Interviewer: The target is a bacterial SCP2 domain-containing protein: MKMAFTSVKEIFAKMPEAFDRGAAAGLNAVIQFNIEGDEGGDWYAVIKDQTCTVSEGVHDSPTLSLRMADKNWIALCKGELNAVFAFMSGKLKAKGDIMLAQRMTKLFSIG

The starting antibody Fv is: VH: EVQLVQSGAEVKKPGASVKVSCKASGYNITRQSHHWVRQAPGQGLEWIGYILLLFDVTTYARKFQGRVTMTADTSTSTVYMELSSLRSEDTAVYYCARTDRSGGGALAYWGQGTLVTVSS VL: DVQVTQSPSSLSASVGDRVTITCRSSQSVDKSNGNAVLSWYLHKPGKAPQLLIYEVSNRASGVPDRFSGSGSGTDFTLTISSLQPEDFATYYCQQSTPNSYTFGQGTKVEIK

Here is the predicted structure of the unmutated complex.
């Protein structure tokens, strides 16, 4: 099931609703999102106790940082851009915990 | 320095299987996709498929689905391609190749090739 | 499946010539969403293929500036502005999508 979005801010506002709590068993993590471009900005998701909360800003100690252009991020969340291919082709840049990066496609229903 | 070193030439009979290895050095094999490409005599390059361990993904060209299996062993930094039910038209040089994510996912690094000959 | 066709299949040229090779795909490659990319390779007998151009027009590391790529949609071009002795080889375009890394059939560039 793909989410319908028109803006970067809307995506982050609805991100907790896309979260698969079953896939998050045993996970404590902070995912930093650095979105580039005109709709860009910084958001972070805190995953703890199988819940996901999203805040605007830069977290002091993220477990994983993701960087992507605003238009690619919107396309990814709309299901128009394949997540694995975005990573493989370098459109999605990731830094930090590789184990968490592996779980990202299972934690959120995208791609 | 990135290097991909493949196993040596193989001679097989029709109906057998072959497993070609590609030992990687200079990087972590989990984070890059590894592809297999072959060239039969007098033919062009033919893509077989890829494995990307980070996401536990294998993807095979339709022509090879059901006959090819790609695996990896992270402890030895080695990726493998196994092709079963071999036929004479599977005679080819088989290459492993690795993507470069800063290069749009193009196949930037190549092994030296492994000749697989299928004959009666 | 995506089909990728190169033209010509072969050509003869002299050192110093300008060479143009075209690549056409059965589906569009340059959607803004990024699910398709196009690359060019050089291949000589007995050697591994070599990446020349990635993402339509960017030269790979170490590739001379006489090689250039262009195109959009379903039509793409590799140009060699002044052919050198080491450029006699077979050239392949490749369209990459999440499910397919399809090569064209190749264009053999031979010495005249």
């Amino acid at each position: 099931m793909k989410m319908a979005f028109t803006s970067v801010k809307e995506i982050f506002a609805k991100m907790p609703e896309a979260f698969d709590r079953g896939a998050a068993a045993g996970l404590n993590a902070v995912i930093q999102f650095n979105i580039e471009g005109d709709e860009g900005g910084d958001w972070y998701a805190v995953i703890k106790d199988q819940t996901c909360t999203v805040s605007e800003g830069v977290h002091d100690s993220p477990t994983l940082s993701l960087r992507m252009a605003d238009k690619n991020w919107i396309a990814l969340c709309k299901g128009e851009l394949n997540a694995v291919f975005a990573f493989m082709s370098g459109k999605l840049k990731a830094k930090g915990d590789i184990m968490l990066a592996q779980r990202m496609t299972k934690l959120f229903s995208i791609g | 320095e990135v290097q991909l070193v493949q196993s040596g030439a193989e001679v097989k009979k029709p109906g057998a299987s072959v497993k070609v290895s590609c030992k990687a050095s200079g990087y972590n094999i989990t984070r890059q996709s590894h592809h297999w490409v072959r060239q039969a005599p007098g033919q062009g390059l033919e893509w077989i498929g890829y494995i990307l361990l980070l996401f536990d993904v294998t993807t095979y060209a339709r022509k090879f689905q059901g006959r090819v299996t790609m695996t990896a062993d992270t402890s030895t930094s080695t990726v493998y391609m196994e092709l079963s039910s071999l036929r004479s038209e599977d005679t080819a040089v088989y290459y492993c190749a690795r993507t470069d994510r800063s290069g749009g996912g193009a196949l930037a690094y190549w092994g030296q090739g492994t000749l697989v000959t299928v004959s009666s | 499946d995506v089909q990728v066709t190169q033209s010509p299949s072969s050509l003869s040229a002299s050192v110093g010539d300008r060479v143009t090779i075209t690549c056409r795909s059965s589906q569009s490659v340059d959607k803004s969403n990024g699910n398709a990319v196009l690359s060019w390779y050089l291949h000589k007998p007995g050697k591994a293929p070599q990446l020349l151009i990635y993402e339509v027009s960017n030269r790979a590391s170490g590739v001379p500036d006489r090689f250039s790529g262009s195109g959009s949609g379903t039509d793409f071009t590799l140009t060699i502005s002044s052919l050198q002795p080491e450029d006699f080889a077979t050239y392949y375009c490749q369209q990459s999508t999440p499910n397919s890394y399809t090569f064209g059939q190749g264009t053999k560039v031979e010495i005249k």

Every structure and binding outcome here is computed, not measured.

The first edit is H:G104S, with H: and L: marking the antibody's sequentially numbered heavy and light chains, and target residues left unprefixed. What happens?

Designer: Computed binding stays about level, so the start remains the parent, the design that edits are made on. Serine, like glycine, only grazes Ser89. Nearby in CDR-H3, H:Gly103 gains a backbone hydrogen bond to Gly90 while H:Arg101 loses Phe87 and Met88, and L:Tyr101 also leaves Phe85. The gain and losses may cancel.

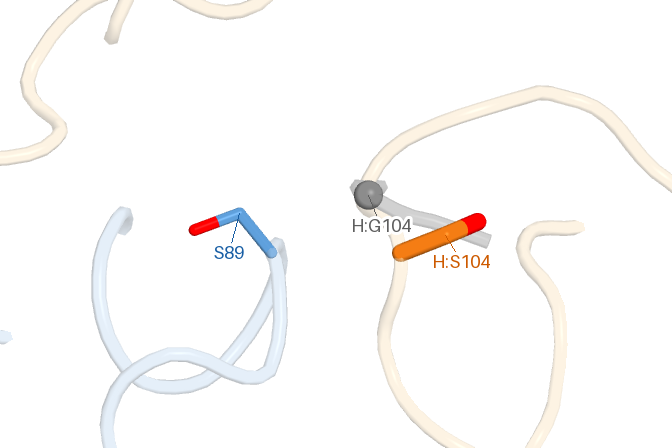
H:G104S beside Ser89, with the old side chain gray, the new one orange and the target blue. Only one of the repeated predictions is pictured each time, with dashes for its possible hydrogen bonds; the description keeps to bonds found in a majority of the models.

Interviewer: What about H:S33L/L:E55Q?

Designer: It is predicted to bind far worse. In the parent, H:Ser33 of CDR-H1 rests against Met88 and L:Glu55 of CDR-L2 brushes Lys91. The edited antibody cannot be placed reliably on the target. Leucine might crowd Met88, or glutamine might remove a charge attraction, but the effects can't be separated.

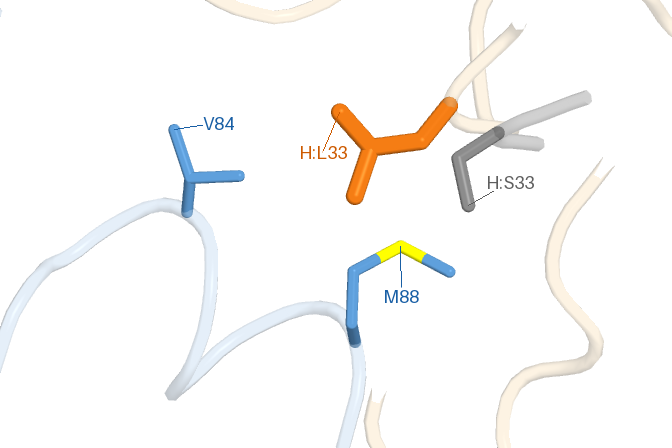
H:S33L with target Val84 and Met88.

Interviewer: How does L:V37W/L:S96F fare?

Designer: The modelled interface deteriorates. L:Val37 in CDR-L1 and L:Ser96 in CDR-L3 both sit against Phe85, and with aromatics in their place no dependable binding arrangement emerges. I infer that the space around Phe85 cannot take both large side chains at once.

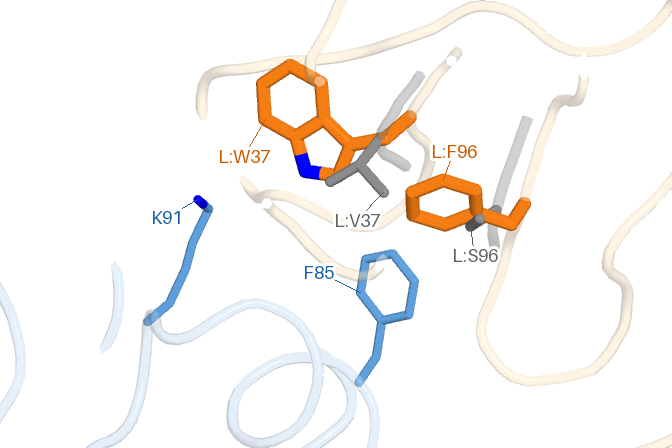
L:V37W/L:S96F with target Phe85 and Lys91.

Interviewer: And L:G34K?

Designer: Computed binding goes up, and this design becomes the parent. The CDR-L1 glycine only skims Leu81, Phe85 and Lys91. Lysine reaches a helix, lying against Lys71, Asn72 and Ala75 and hydrogen-bonding to Asn72. Its long hydrocarbon stem and polar tip plausibly suit that mixed surface, although L:Tyr101 loses contact with Phe85.

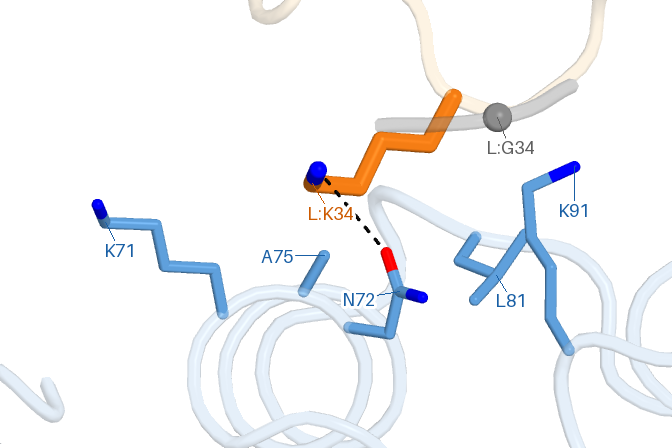
L:G34K with target Lys71, Asn72, Ala75, Leu81 and Lys91.

Interviewer: What does L:T97R do?

Designer: This design is predicted to bind worse than the new parent. At this CDR-L3 position, arginine makes the same marginal contact with Phe85 as threonine, and L:Lys34 loses its hydrogen bond to Asn72. The added charge finds no partner and may disturb the neighbouring loop.

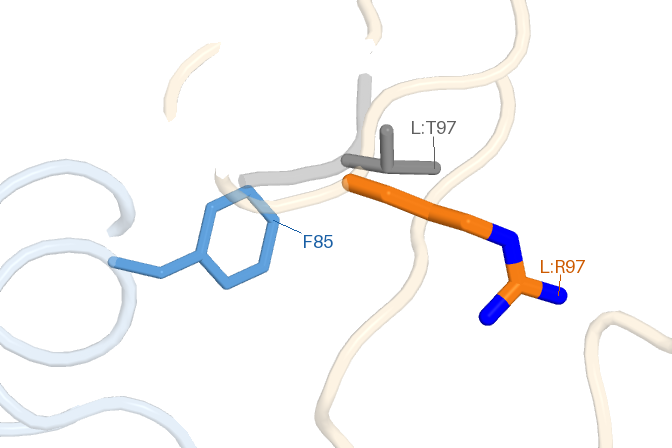
L:T97R beside target Phe85.

Interviewer: And L:T97I, at the same position?

Designer: Computed binding goes down. Isoleucine keeps threonine's branching but lacks its hydroxyl, and it still hardly reaches Phe85. Meanwhile L:Lys34 no longer rests against Asn72, so the cost may again be indirect.

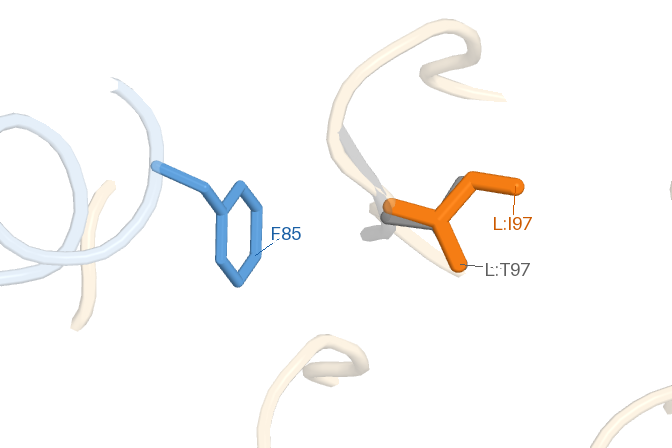
L:T97I beside target Phe85.

Interviewer: What comes of H:G104E?

Designer: The modelled interface deteriorates. Glutamate stays at the fringe of Ser89, as glycine does, while Met88 trades its contact with H:Arg101 for one with H:Leu52. Since serine is tolerated here, the likelier problem is glutamate's charge or length.

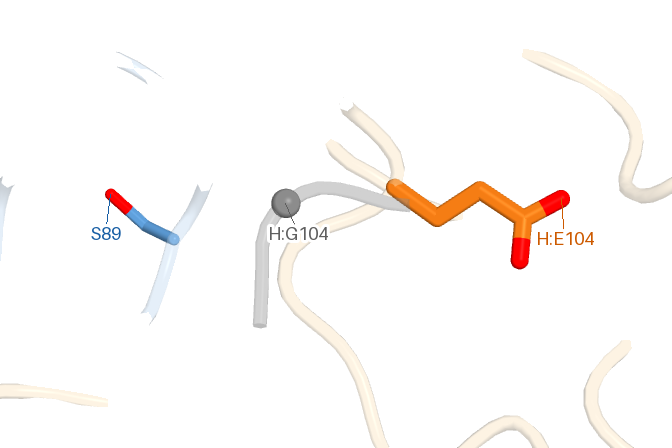
H:G104E beside target Ser89.

Interviewer: How about L:P98H?

Designer: It is predicted to bind worse. Histidine meets Asn82 and Phe85 just as proline does, but L:Ser96 comes away from Phe85, and L:Lys34 loses both Ala75 and its hydrogen bond to Asn72. Proline's rigid ring may hold CDR-L3 in a shape that suits those neighbours.

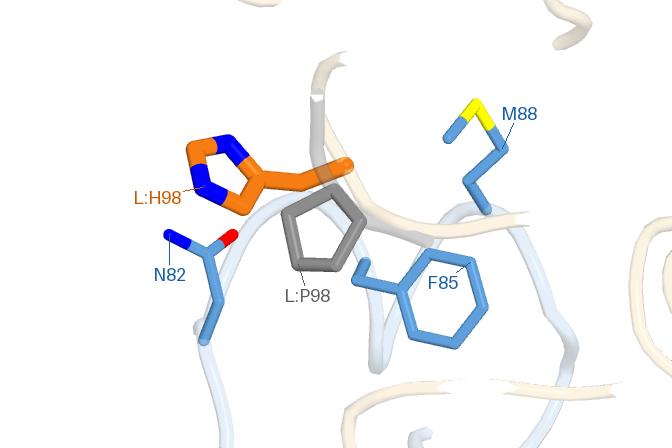
L:P98H with target Asn82, Phe85 and Met88.

Interviewer: What happens with H:R31L?

Designer: The modelled interface improves, and the edit joins L:G34K in the parent. The CDR-H1 arginine lies against Ile98 and hydrogen-bonds to the backbone of Ala94. Leucine gives up that bond but keeps Ile98, and H:Leu54 gains contact with Met99. This hydrophobic patch seems to prefer a nonpolar neighbour, perhaps because partly burying a charge costs more than the bond repays.

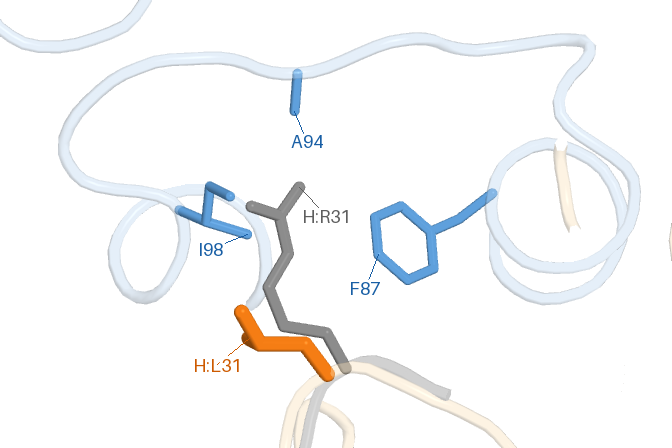
H:R31L with target Phe87, Ala94 and Ile98.

Interviewer: And L:K34P?

Designer: Computed binding is essentially unchanged, and the parent keeps lysine. Proline retains the contact with Leu81 that lysine makes in this parent, but loses Ala75 and Asn72, hydrogen bond included. That bond therefore looks dispensable. Proline may compensate by stiffening the loop, which the original glycine leaves flexible.

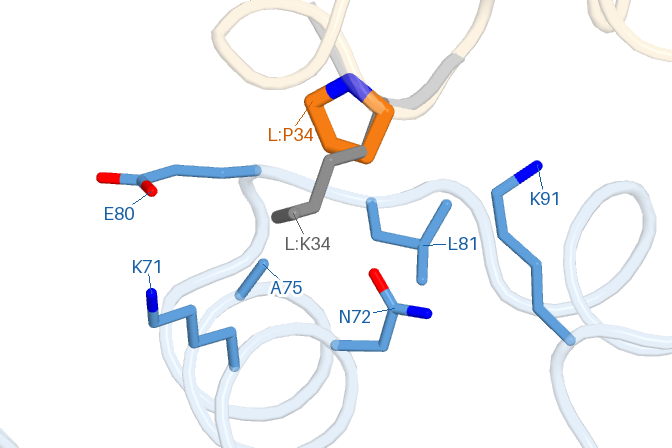
L:K34P with target Lys71, Asn72, Ala75, Glu80, Leu81 and Lys91.

Interviewer: How does H:T99A/L:K31E compare?

Designer: It is predicted to bind better, and both edits enter the parent. In CDR-H3, alanine drops threonine's faint contact with Met88. L:Lys31 has no consistent target partner, whereas glutamate just reaches Lys71, and L:Lys34 leaves Leu81. These contacts explain little. A negative charge near Lys71 could help, but neither edit is tested alone, so neither can take the credit.

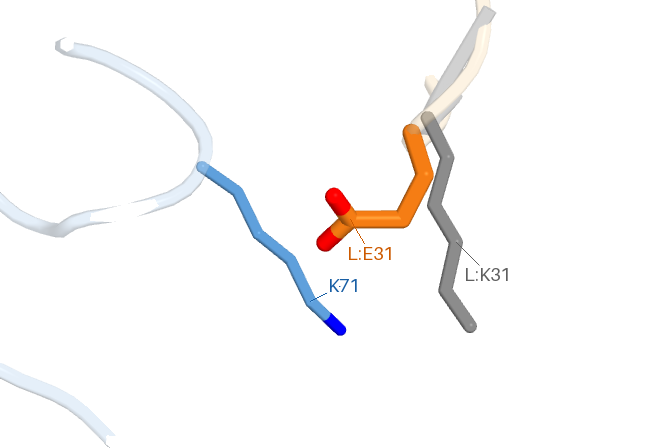
L:K31E beside target Lys71.

Interviewer: What about H:G105H?

Designer: Computed binding goes down sharply. This CDR-H3 glycine lightly touches Met88 and Ser89, while histidine presses against Phe85 and Ser89. In exchange, L:Ser96 loses Phe85, and L:Lys34 stops lying against Lys71 and Asn72. The ring probably intrudes where the light chain needs to sit, so its new contacts displace more useful ones.

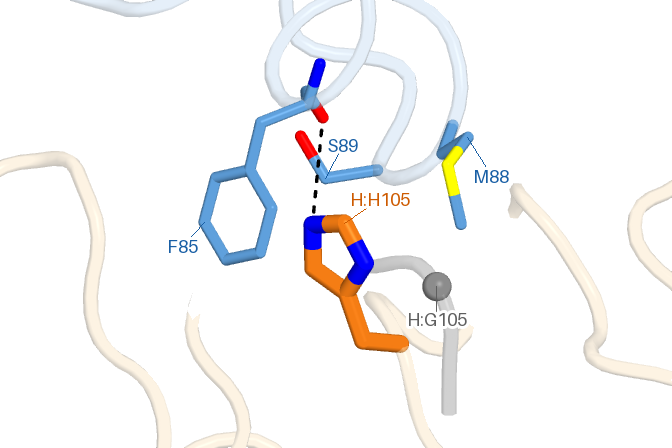
H:G105H with target Phe85, Met88 and Ser89.

Interviewer: What does L:T97L give?

Designer: The modelled interface deteriorates. Leucine engages Phe85 no more than threonine does, and L:Lys34 loses Lys71. Arginine, isoleucine and leucine all fall short here, each with some loss at L:Lys34, which suggests that small, polar threonine supports the arrangement of the light-chain loops.

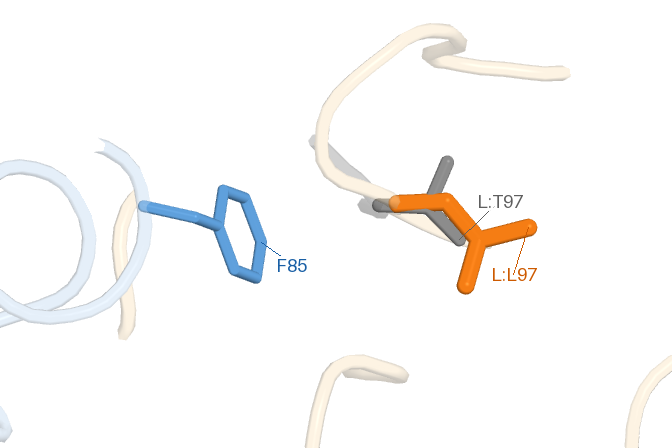
L:T97L beside target Phe85.

Interviewer: And H:F55W/L:K34I?

Designer: This pair is predicted to bind worse. In CDR-H2, tryptophan keeps phenylalanine's partners, Val84, Phe87 and Gln102. Isoleucine settles against Leu81, giving up Lys71, Ala75 and the hydrogen-bonded Asn72. It is tempting to blame that loss, but proline makes a similar retreat without penalty. Either isoleucine or tryptophan's extra bulk could be responsible.

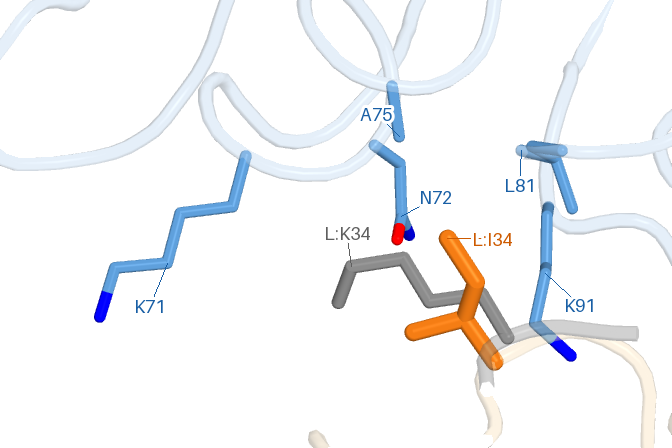
L:K34I with target Lys71, Asn72, Ala75, Leu81 and Lys91.

Interviewer: What is the result of H:T30W/H:F55I?

Designer: The modelled interface deteriorates badly. H:Thr30 in CDR-H1 has no lasting target contact, and tryptophan there reaches Met99, which H:Leu54 loses. H:Ile55 keeps Val84 but not Phe87 or Gln102, although H:Leu52 picks up Phe87. Isoleucine may be too short to replace the ring, and tryptophan may compete for Met99, but their shares are unknown.

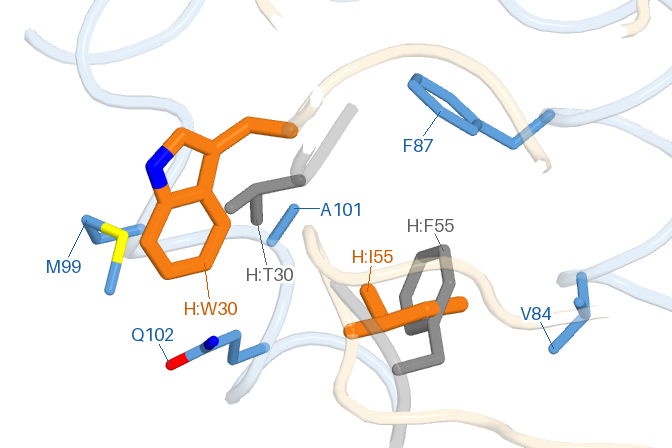
H:T30W/H:F55I with target Val84, Phe87, Met99, Ala101 and Gln102.

Interviewer: How about H:G103A?

Designer: Computed binding holds about steady, and the parent stays as it is. Neither glycine nor alanine at this CDR-H3 position consistently meets the target, so the added methyl group apparently has little to gain or disturb.

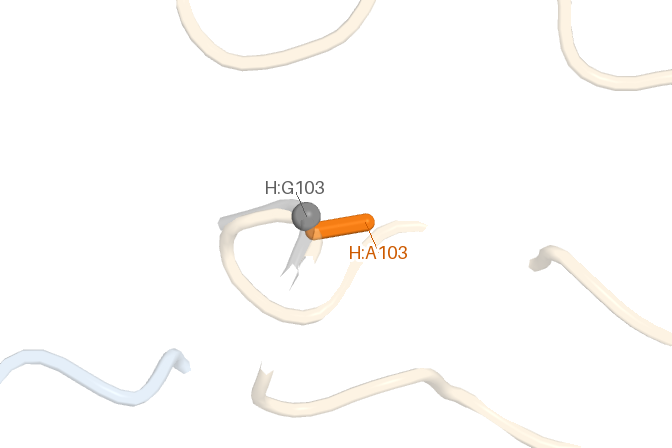
H:G103A, with no target residue close enough to be drawn.

Interviewer: And H:F55T/L:Y101A?

Designer: It is predicted to bind far worse. Threonine holds only Val84, losing Phe87 and Gln102. In CDR-L3, alanine gives up tyrosine's contact with Met88, and L:Ser96 slips off Phe85. Removing both aromatic rings probably leaves much of the hydrophobic surface poorly covered, though the cost can't be assigned to either edit.

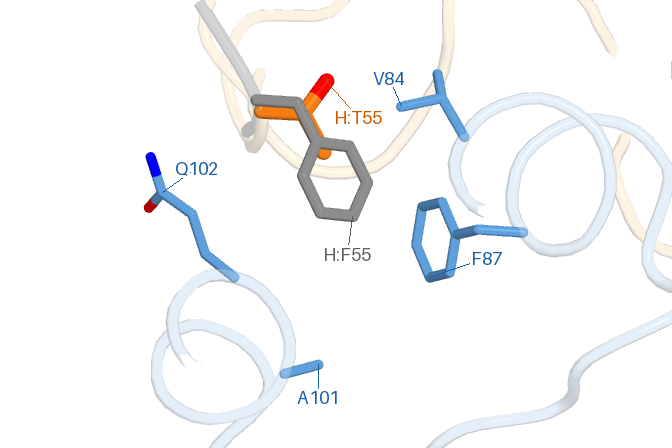
H:F55T with target Val84, Phe87, Ala101 and Gln102.

Interviewer: Which design ranks highest overall?

Designer: The one carrying H:R31L/H:T99A/L:K31E/L:G34K. It is predicted to bind far better than the start, and its interface is modelled with confidence: VH: EVQLVQSGAEVKKPGASVKVSCKASGYNITLQSHHWVRQAPGQGLEWIGYILLLFDVTTYARKFQGRVTMTADTSTSTVYMELSSLRSEDTAVYYCARADRSGGGALAYWGQGTLVTVSS VL: DVQVTQSPSSLSASVGDRVTITCRSSQSVDESNKNAVLSWYLHKPGKAPQLLIYEVSNRASGVPDRFSGSGSGTDFTLTISSLQPEDFATYYCQQSTPNSYTFGQGTKVEIK

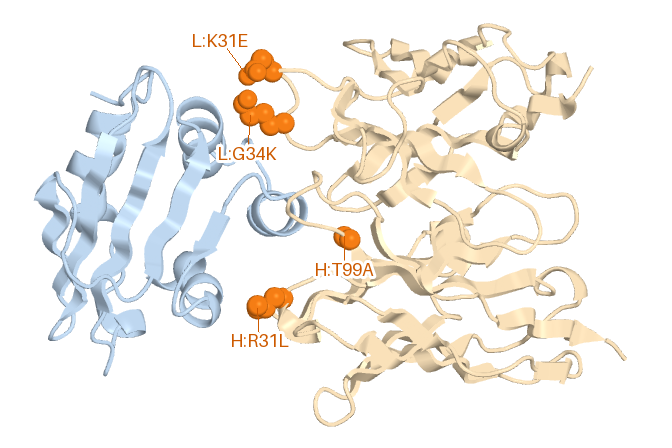
The whole final complex, with the target pale blue, the binder pale orange and side chains that differ from the start as orange spheres.

Interviewer: So what does this target want from a binder?

Designer: The predictions favor a close, largely nonpolar fit around Val84, Phe85, Phe87 and Met88. Aromatic H:Phe55 spans Val84, Phe87 and Gln102, while H:Tyr50, H:Leu52, H:Arg101 and L:Tyr101 surround Met88. Phe85 is met by the compact L:Val37, L:Ser96 and L:Pro98. Leucines suit the adjoining patch, with H:Leu31 on Ile98 and H:Leu54 on Phe87, Ile98 and Met99.

At the more polar edge, L:Asn35 hydrogen-bonds to the backbones of Glu80 and Asn82, and L:Lys34 reaches Lys71, Asn72 and Ala75, though proline serves about as well. L:Glu31 and H:Ala99 are favored as a pair.

The predictions argue against histidine in place of H:Gly105 or L:Pro98, glutamate for H:Gly104, and larger residues for L:Thr97. With less certainty, because those edits come in pairs, they also discourage replacing H:Phe55, trimming L:Tyr101, or enlarging the small residues that face Phe85 and Met88.